# Nanobody substitutions against a TrmB N-terminal domain-containing protein

The target was the transcription regulator TrmB N-terminal domain-containing protein from Cyanophyceae.

Target sequence: MKIPPRPPHSPLQDSILALLQEAPRTKQELSEILDRPASRITRALRSLLVYEKIEQQIGQEMRYRLPASNSSETVSSVSKLP

Starting nanobody, numbered sequentially along the chain: DVQLVESGGGVVQPGGSLRLSCVASGYTSGIVAIGWYRQAPGKEREKVAHIVLRVVIDYADSAKGRFTISRDESKNTVYLQMNSLRPEDTAAYYCRAYSRGPSNHYWGQGTLVTVSS

In silico complex, binder last:
């Protein structure tokens, strides 16, 4: 199948999810808050994107966020320019 | 602003234990991550342990199994219980907080831990 049967769980991924529940954040903000190299943050974010645990928010900078509501409804609205 | 004050450092023999305390004051509701770092003489400062949003705890490999980070929210205090201390644990230990607001990074003054016979 397209997606592995068990989503990844790690302290780093759990930390990212907790921070994104508070607010959308850039990769650099996550790296600074968690004091982890950007490469480790990128790897964790990629995995969370594949499992659809987070979304990208396009703007002046790339931000990440939780699917704050039903993603089909909210994502359609957010994909437009502000 | 957040103020951080560490205490509990001292001199201890190998195999001993110490408990460090970090008392946070000021805009403590804005703290997003808080934890402990250390810097040994001639070495770079390194993360030991931190707590993210009161929920997720992460330890450096060197601390796992010997050190425990915990939090007492009623006292705005974060603890580092250090057991089975070794001479290589000798360092200045610093409390660090990341907070919301115009300044994000806060450090305490440090507390010295010396492990020697």
């Amino acid at each position: 199948m397209k997606i592995p049967p068990r989503p990844p769980h790690s302290p780093l991924q759990d930390s990212i999810l907790a921070l994104l529940q508070e607010a959308p954040r850039t990769k650099q903000e996550l790296s600074e808050i968690l004091d982890r190299p950007a490469s480790r943050i990128t790897r964790a974010l990629r995995s969370l994107l594949v499992y659809e645990k987070i979304e990208q928010q396009i703007g002046q900078e790339m931000r990440y966020r939780l699917p704050a509501s039903n993603s089909s409804e909210t994502v359609s609205s957010v994909s437009k320019l502000p | 602003d957040v103020q951080l004050v560490e205490s509990g450092g001292g001199v201890v023999q190998p195999g001993g234990s110490l408990r460090l305390s970090c008392v946070a004051s000021g805009y403590t509701s804005g703290i997003v991550a808080i934890g402990w770092y250390r810097q040994a003489p001639g070495k770079e400062r390194e993360k030991v342990a931190h707590i993210v949003l009161r929920v997720v705890i992460d330890y450096a490999d060197s601390a796992k199994g010997r050190f425990t980070i915990s939090r007492d929210e009623s006292k705005n205090t974060v603890y580092l219980q250090m057991n089975s201390l070794r001479p290589e644990d000798t360092a200045a230990y610093y409390c660090r907080a990341y907070s919301r607001g115009p300044s994000n990074h806060y450090w305490g003054q440090g507390t010295l831990v010396t492990v020697s016979s």

All structures came from modelling, and the effects on binding were predicted by scoring those interfaces rather than measured.

## Step 1: Val56Ile/Asp58Asn/Tyr98Phe

Val56Ile/Asp58Asn/Tyr98Phe gave weaker predicted binding than the starting design, which remained the incumbent. In the nanobody's CDR2, Val56 had packed against target Pro11, Asp14 and Ser15, while Asp58 had touched target Pro11 and formed a salt bridge with target Arg36. In CDR3, Tyr98 had rested on target Glu32 and Ile33. The variant could not be placed reliably, so the effects of added bulk, lost charge and a missing hydroxyl could not be separated.

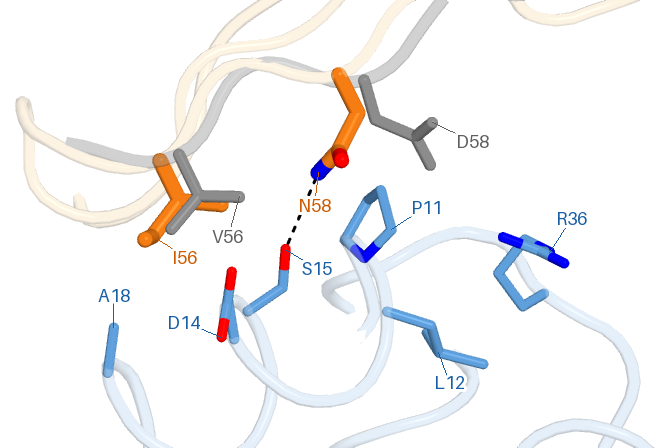
Val56Ile and Asp58Asn near target Pro11, Asp14, Ser15 and Arg36, with old side chains in gray, new ones in orange and target residues in blue. Only one of the repeated predictions is pictured each time, with dashes for its possible hydrogen bonds; the text follows the consensus of the predictions, so the two can differ.

## Step 2: Val56Ala/Arg96Gly/Tyr98Ser

Val56Ala/Arg96Gly/Tyr98Ser was inferior by the score and was dropped. Arg96 in CDR3 had hydrogen-bonded to the backbone of target Glu32 and Ile33, which glycine has no side chain to do. The other substitutions shortened two packing residues. No dependable pose emerged, plausibly because so much contact surface went at once.

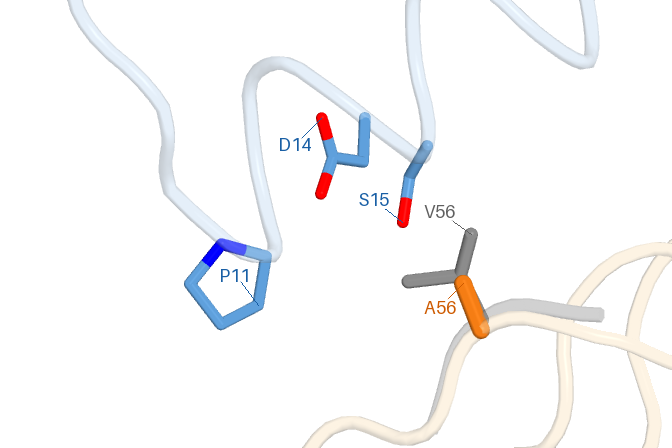
Val56Ala, laid onto the earlier design's pose, beside target Pro11, Asp14 and Ser15.

## Step 3: Val32Ile

Val32Ile left predicted binding essentially unchanged and was not kept. This CDR1 valine had only grazed target Leu19, Glu22 and Ile33. Isoleucine brushed the same residues and target Arg25, its extra carbon producing no firm packing.

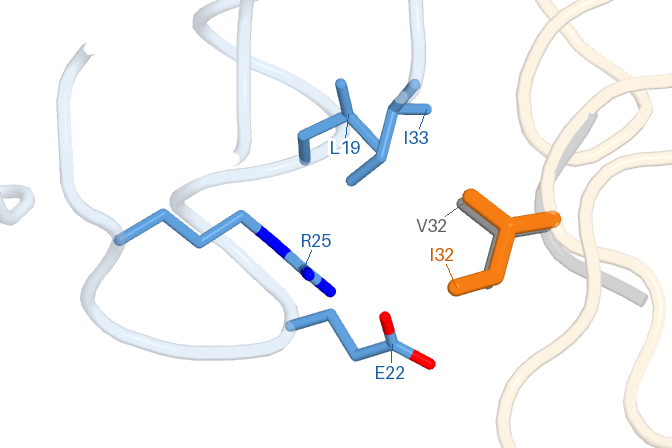
Val32Ile near target Leu19, Glu22, Arg25 and Ile33.

## Step 4: Leu53Met

With Leu53Met, predicted binding was stronger, and the variant became the incumbent. The CDR2 leucine had packed on target Ala18 and Leu19. Methionine kept both contacts and also reached target Glu22. Its longer, flexible side chain probably followed the helix surface farther while staying nonpolar.

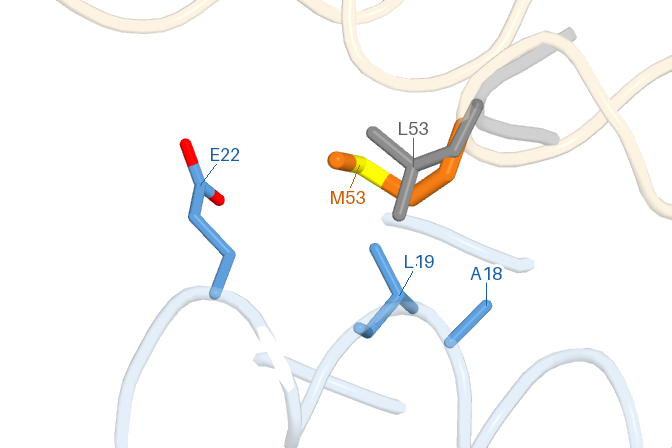
Leu53Met against target Ala18, Leu19 and Glu22.

## Step 5: Val52Glu/Val56Ile/Tyr98His

Val52Glu/Val56Ile/Tyr98His was far inferior by the score to the Met53 incumbent. Val52 in CDR2 had lain against target Ser15, Leu19 and Leu34, a largely nonpolar patch where burying a carboxylate could be costly. The model offered no trustworthy pose, however, and the changes to the packing residues Val56 and Tyr98 might also have contributed.

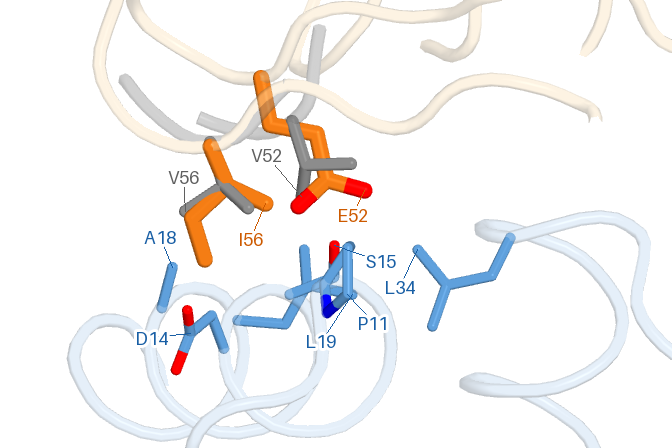
Val52Glu and Val56Ile, laid onto the earlier design's pose, near target Asp14, Ser15, Leu19 and Leu34.

## Step 6: Val52Ala

Val52Ala alone made predicted binding much weaker, so the incumbent stayed. Alanine lacks the two methyl groups that valine had presented to target Ser15, Leu19 and Leu34, and the variant's placement became uncertain. In this background, the nanobody seemed to need valine's bulk to cover the two target leucines.

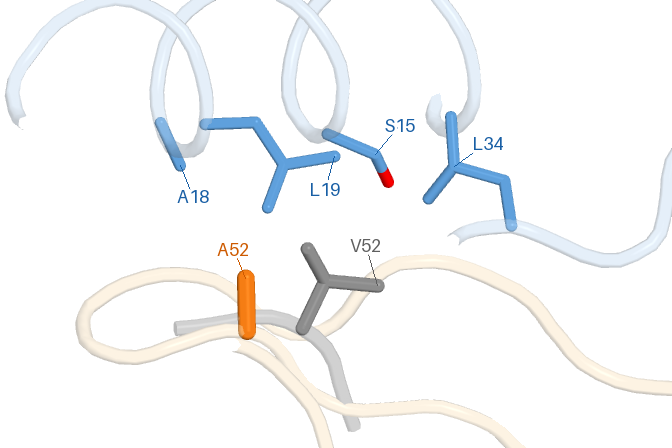
Val52Ala beside target Ser15, Ala18, Leu19 and Leu34.

## Step 7: His50Asp/Met53Arg/Arg96Phe

Predicted binding was also much weaker for His50Asp/Met53Arg/Arg96Phe, which was discarded. His50 in CDR2 had packed on target Leu34, and Met53 on target Ala18, Leu19 and Glu22. The variant put charges at both positions and removed Arg96's hydrogen-bond donors. Any of these could have mattered, and there was no reliable pose to distinguish them.

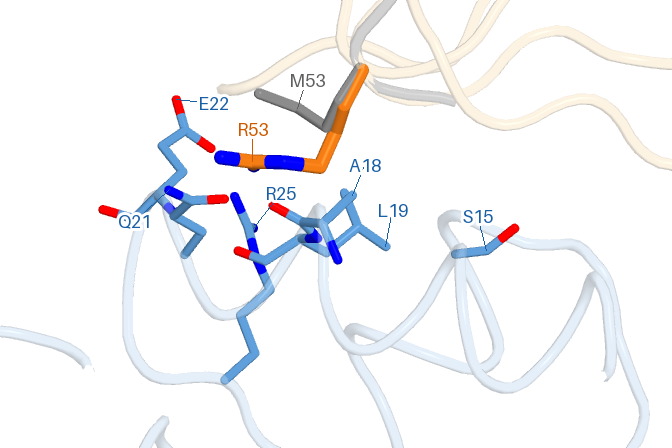
Met53Arg, laid onto the earlier design's pose, near target Ala18, Leu19 and Glu22.

## Step 8: His50Phe/Arg96Gln/Tyr98Phe

His50Phe/Arg96Gln/Tyr98Phe proved far inferior by the score, leaving the incumbent in place. Rings remained at nanobody positions 50 and 98, but without their polar groups. Glutamine can donate hydrogen bonds, though it is shorter than arginine and uncharged, and may have served the backbone of target Glu32 and Ile33 poorly. Without a credible pose, that remained conjecture.

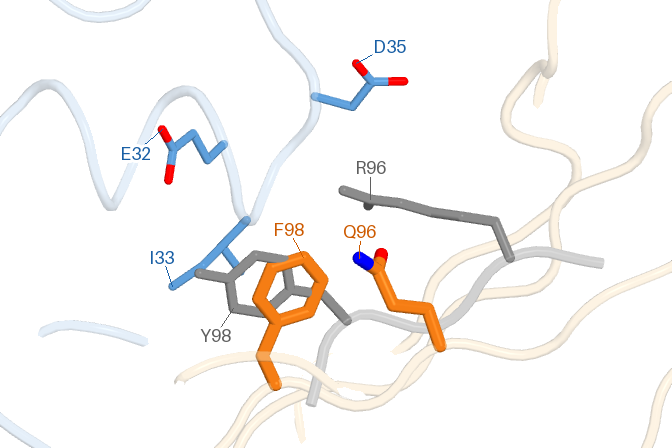
Tyr98Phe and Arg96Gln near target Glu32, Ile33 and Asp35.

## Step 9: Val32Ile/Ala33Leu/Ser103Arg

Val32Ile/Ala33Leu/Ser103Arg produced stronger predicted binding, and all three substitutions entered the incumbent. In CDR1, Ala33 had scarcely reached target Ile33, whereas the new leucine packed on target Ile33 and Leu34. Nanobody Ile32 lay against target Leu19 and Ile33, as valine had in the Met53 design. Neither residue at CDR3 position 103 made a lasting contact.

Elsewhere, framework Lys47 lost its backbone hydrogen bond to target Leu34, His50 lost its packing on that leucine, and Tyr98 left target Glu32. Better nonpolar coverage by nanobody Leu33 was a plausible source of the gain, although that substitution was never tested alone.

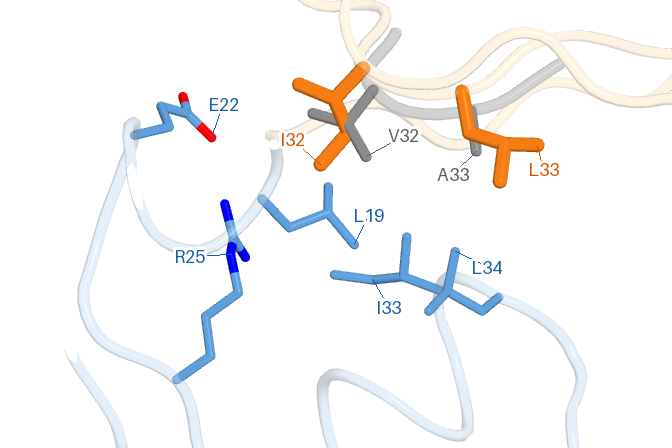
Val32Ile and Ala33Leu against target Leu19, Ile33 and Leu34.

## Step 10: Val52Ala/Asp58Asn/Arg100Ser

Against the new incumbent, Val52Ala/Asp58Asn/Arg100Ser had much weaker predicted binding and was set aside. Val52 had packed on target Ser15 and Leu19, Asp58 had touched target Pro11, and Arg100 in CDR3 had formed a salt bridge with target Glu22. The variant did not settle into a convincing pose, so the loss could not be assigned to one substitution.

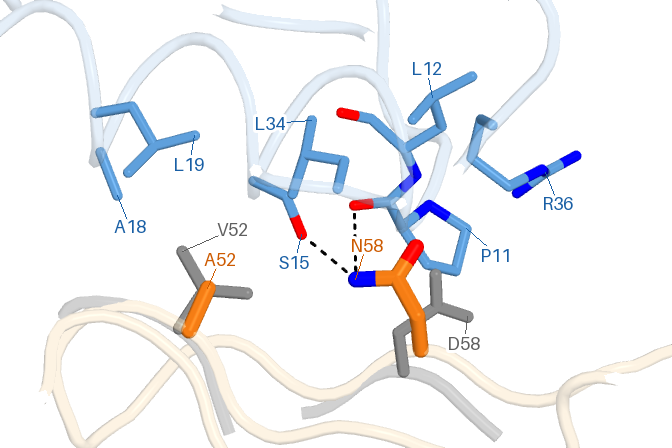
Asp58Asn and Val52Ala near target Pro11, Ser15, Leu19 and Arg36.

## Step 11: Asp58Asn

Asp58Asn by itself was about level with the incumbent by the score and was not adopted. The similarly sized asparagine kept the packing on target Pro11, and Lys47 gained a hydrogen bond to the backbone of target Asp35. Asp58 had no salt bridge in this incumbent, which may explain why its charge was dispensable.

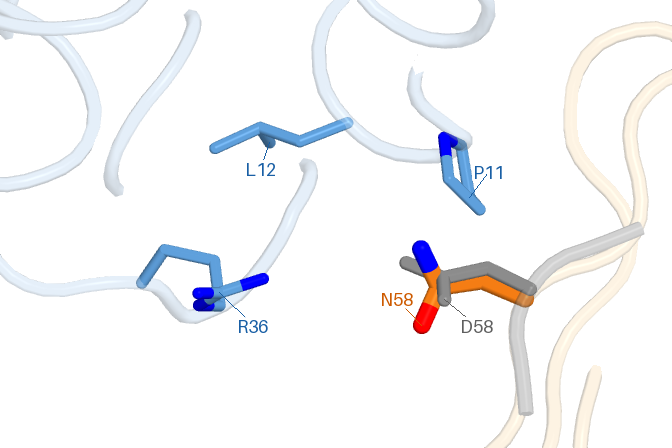
Asp58Asn beside target Pro11, Leu12 and Arg36.

## Step 12: Ile32Val/Val56Thr/Arg96Phe

Ile32Val/Val56Thr/Arg96Phe came out far inferior by the score and was rejected. Phe96 made no steady contact in place of arginine's hydrogen bonds to the backbone of target Glu32 and Ile33. Nanobody Val32 only skimmed the target, where isoleucine had packed, while Thr56 preserved the contacts with target Asp14 and Ser15. Asp58 left target Pro11, and Lys47 regained its bond to target Leu34. The missing Arg96 bonds were a likely cause, though not an isolated one.

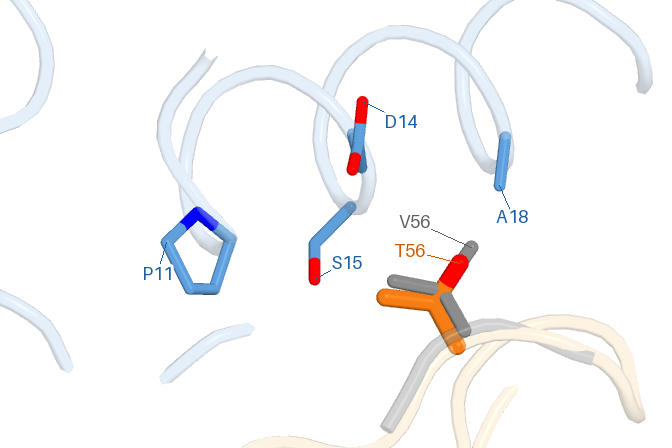
Val56Thr beside target Pro11, Asp14, Ser15 and Ala18.

## Step 13: His105Tyr

His105Tyr led to weaker predicted binding, and histidine was retained. This CDR3 residue had made only glancing contact with target Glu32, whereas tyrosine hydrogen-bonded to that residue's backbone. The contacts did not explain the decline: an added bond was not enough to improve the design.

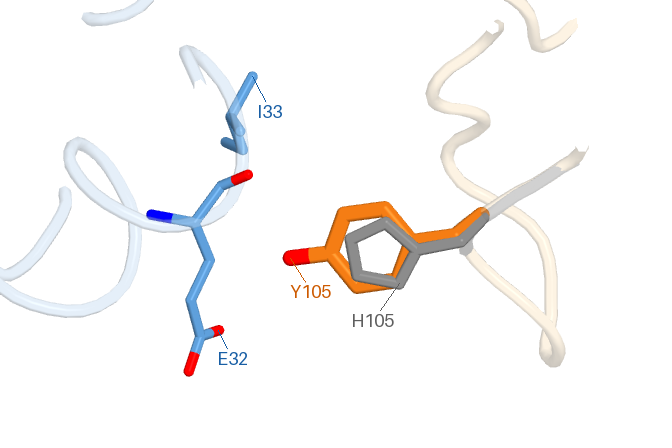
His105Tyr near target Glu32 and Ile33.

## Step 14: Asp58Phe

Asp58Phe was inferior by the score and was not carried forward. The ring extended this position's packing from target Pro11 to Leu12 and Arg36. Nanobody Ile32 gained packing on target Glu22, and Lys47 moved away from the like-charged target Arg36. New hydrogen bonds linked Lys47 to target Leu34 and His50 to target Ser15. However, Met53 lost target Leu19 and Val56 lost target Ser15, suggesting that the bulky ring shifted CDR2 at the expense of more useful packing.

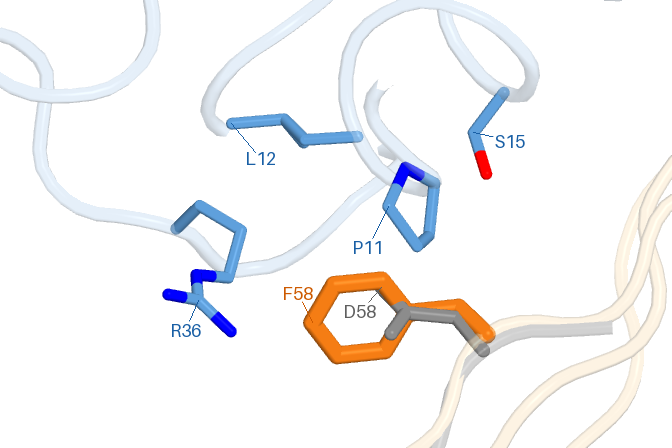
Asp58Phe among target Pro11, Leu12, Ser15 and Arg36.

## Step 15: Val52Ala/Arg100Ser/His105Pro

Predicted binding was stronger with Val52Ala/Arg100Ser/His105Pro, which became the incumbent. Ala52 kept the contact with target Ser15 but lost target Leu19. Ser100 gave up the salt bridge and only brushed target Glu22, and Pro105 had no persistent contact. The gains lay elsewhere: His50 hydrogen-bonded to target Ser15, and Tyr98 again packed on target Glu32.

Val52Ala and Arg100Ser had both been in the much weaker prediction of step 10, made from the same incumbent with Asp58Asn instead of His105Pro. Their effect therefore depended on their partners. Proline may have restrained CDR3 in a suitable shape, but it was not tested alone.

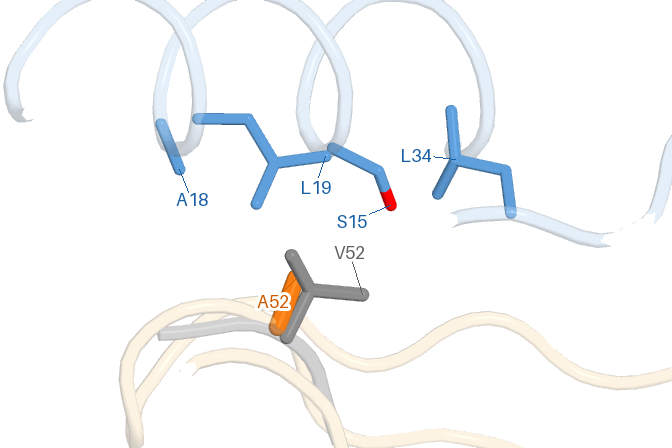
Val52Ala near target Ser15, Ala18, Leu19 and Leu34.

## Step 16: Ala52Arg

Ala52Arg gave much weaker predicted binding, and alanine stayed. The small side chain had sat against target Ser15, and with arginine there no reliable pose was found. Together with the glutamate variant in step 5, this suggested a site poorly suited to long, charged residues.

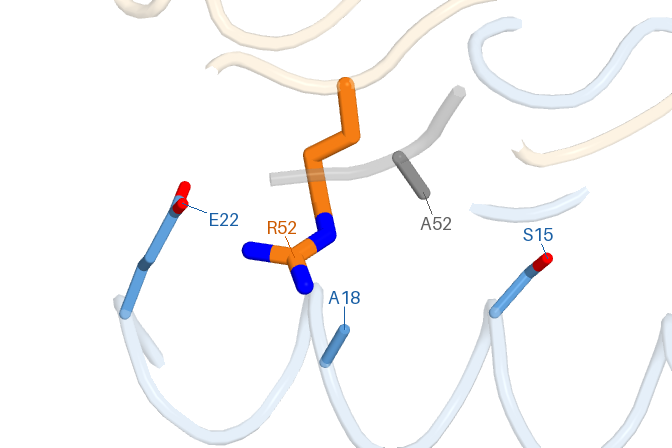
Ala52Arg near target Ser15, Ala18 and Glu22.

## Step 17: Arg96Pro

Arg96Pro was far inferior by the score and was dropped. Proline could not supply the hydrogen bonds to the backbone of target Glu32 and Ile33, and the pose became uncertain. Those residues lie near the end of a helix, where exposed carbonyls suit a positively charged donor. This single substitution supported the importance of Arg96, although proline might also have distorted the base of CDR3.

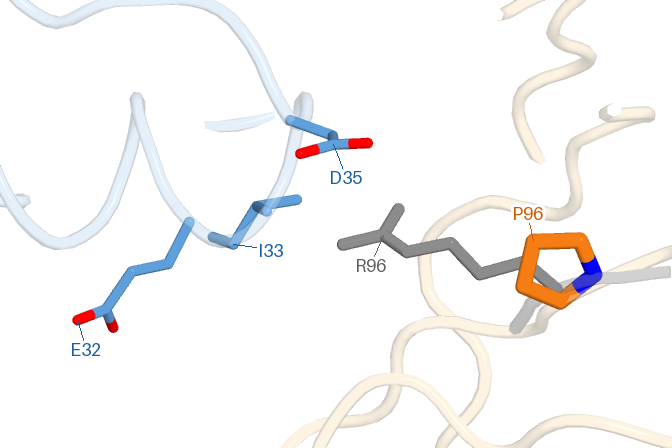
Arg96Pro, laid onto the earlier design's pose, near target Glu32, Ile33 and Asp35.

## Step 18: Val56Phe

With Val56Phe, predicted binding was much weaker, so valine remained. It had packed on target Asp14, Ser15 and Ala18, whereas phenylalanine kept Asp14 and Ala18 but lost Ser15. The ring was probably too large to sit as closely against the helix.

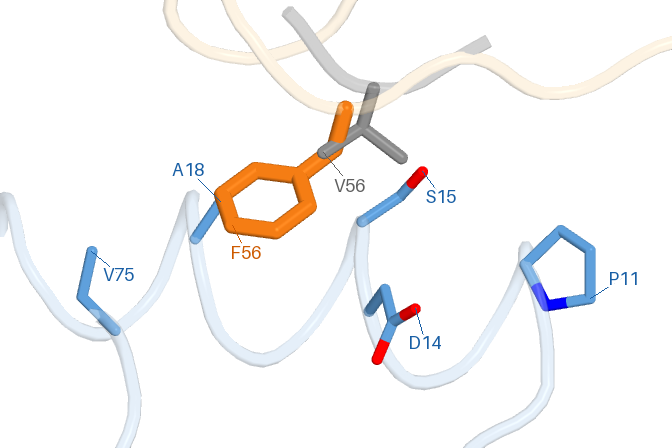
Val56Phe against target Asp14, Ser15 and Ala18.

## Step 19: Arg54Gly/Asp58Asn/Pro102Phe

Arg54Gly/Asp58Asn/Pro102Phe was inferior by the score, and the incumbent stood. Nanobody positions 54 and 102 made no steady contact before or after. Asn58 kept packing on target Pro11 and hydrogen-bonded to its backbone and to target Ser15, but lacked the salt bridge to target Arg36 that Asp58 made in this incumbent. That loss might have mattered, as might altered loop flexibility from adding glycine and removing proline.

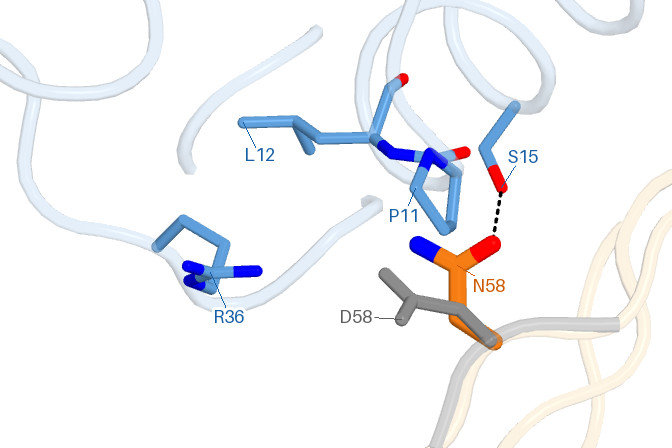
Asp58Asn near target Pro11, Leu12, Ser15 and Arg36.

## The final design

The best design was the incumbent from step 15, carrying Val32Ile/Ala33Leu/Val52Ala/Leu53Met/Arg100Ser/Ser103Arg/His105Pro. Its predicted binding was much stronger than that of the starting nanobody, and its interface was modelled with moderate confidence.

Final sequence: DVQLVESGGGVVQPGGSLRLSCVASGYTSGIILIGWYRQAPGKEREKVAHIAMRVVIDYADSAKGRFTISRDESKNTVYLQMNSLRPEDTAAYYCRAYSSGPRNPYWGQGTLVTVSS

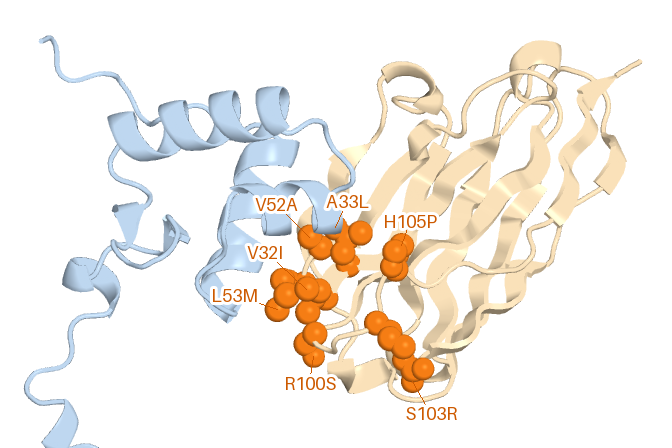
The final complex, with the target in pale blue, the nanobody in pale orange and the side chains that differ from the start as orange spheres.

## What the predictions favored

The predictions favored medium-sized nonpolar side chains over the target's helices. Nanobody Ile32 and Leu33 together covered target Leu19, Ile33 and Leu34. Met53, the only substitution to help on its own, spanned target Ala18, Leu19 and Glu22, and compact Val56 fitted against target Asp14, Ser15 and Ala18. Position 52 suited a small nonpolar residue, with alanine favored only alongside Arg100Ser and His105Pro.

Polar contacts complemented this packing. Arg96 bonded to the backbone of target Glu32 and Ile33, and every variant that replaced it had weaker predicted binding. Aromatic Tyr98 packed on the same pair. His50 bonded to target Ser15, while framework Tyr37 and Lys47 bonded to target Asp35 and the backbone of target Leu34, respectively. Position 58 suited a small polar residue against target Pro11, with aspartate also able to pair with target Arg36. The salt bridge to target Glu22 was dispensable in the final combination.

The predictions argued against replacing Arg96, putting long charged residues at nanobody position 52, or placing phenylalanine at 56 or 58 or tyrosine at 105. They favored a close overall fit above extra contacts at any one residue.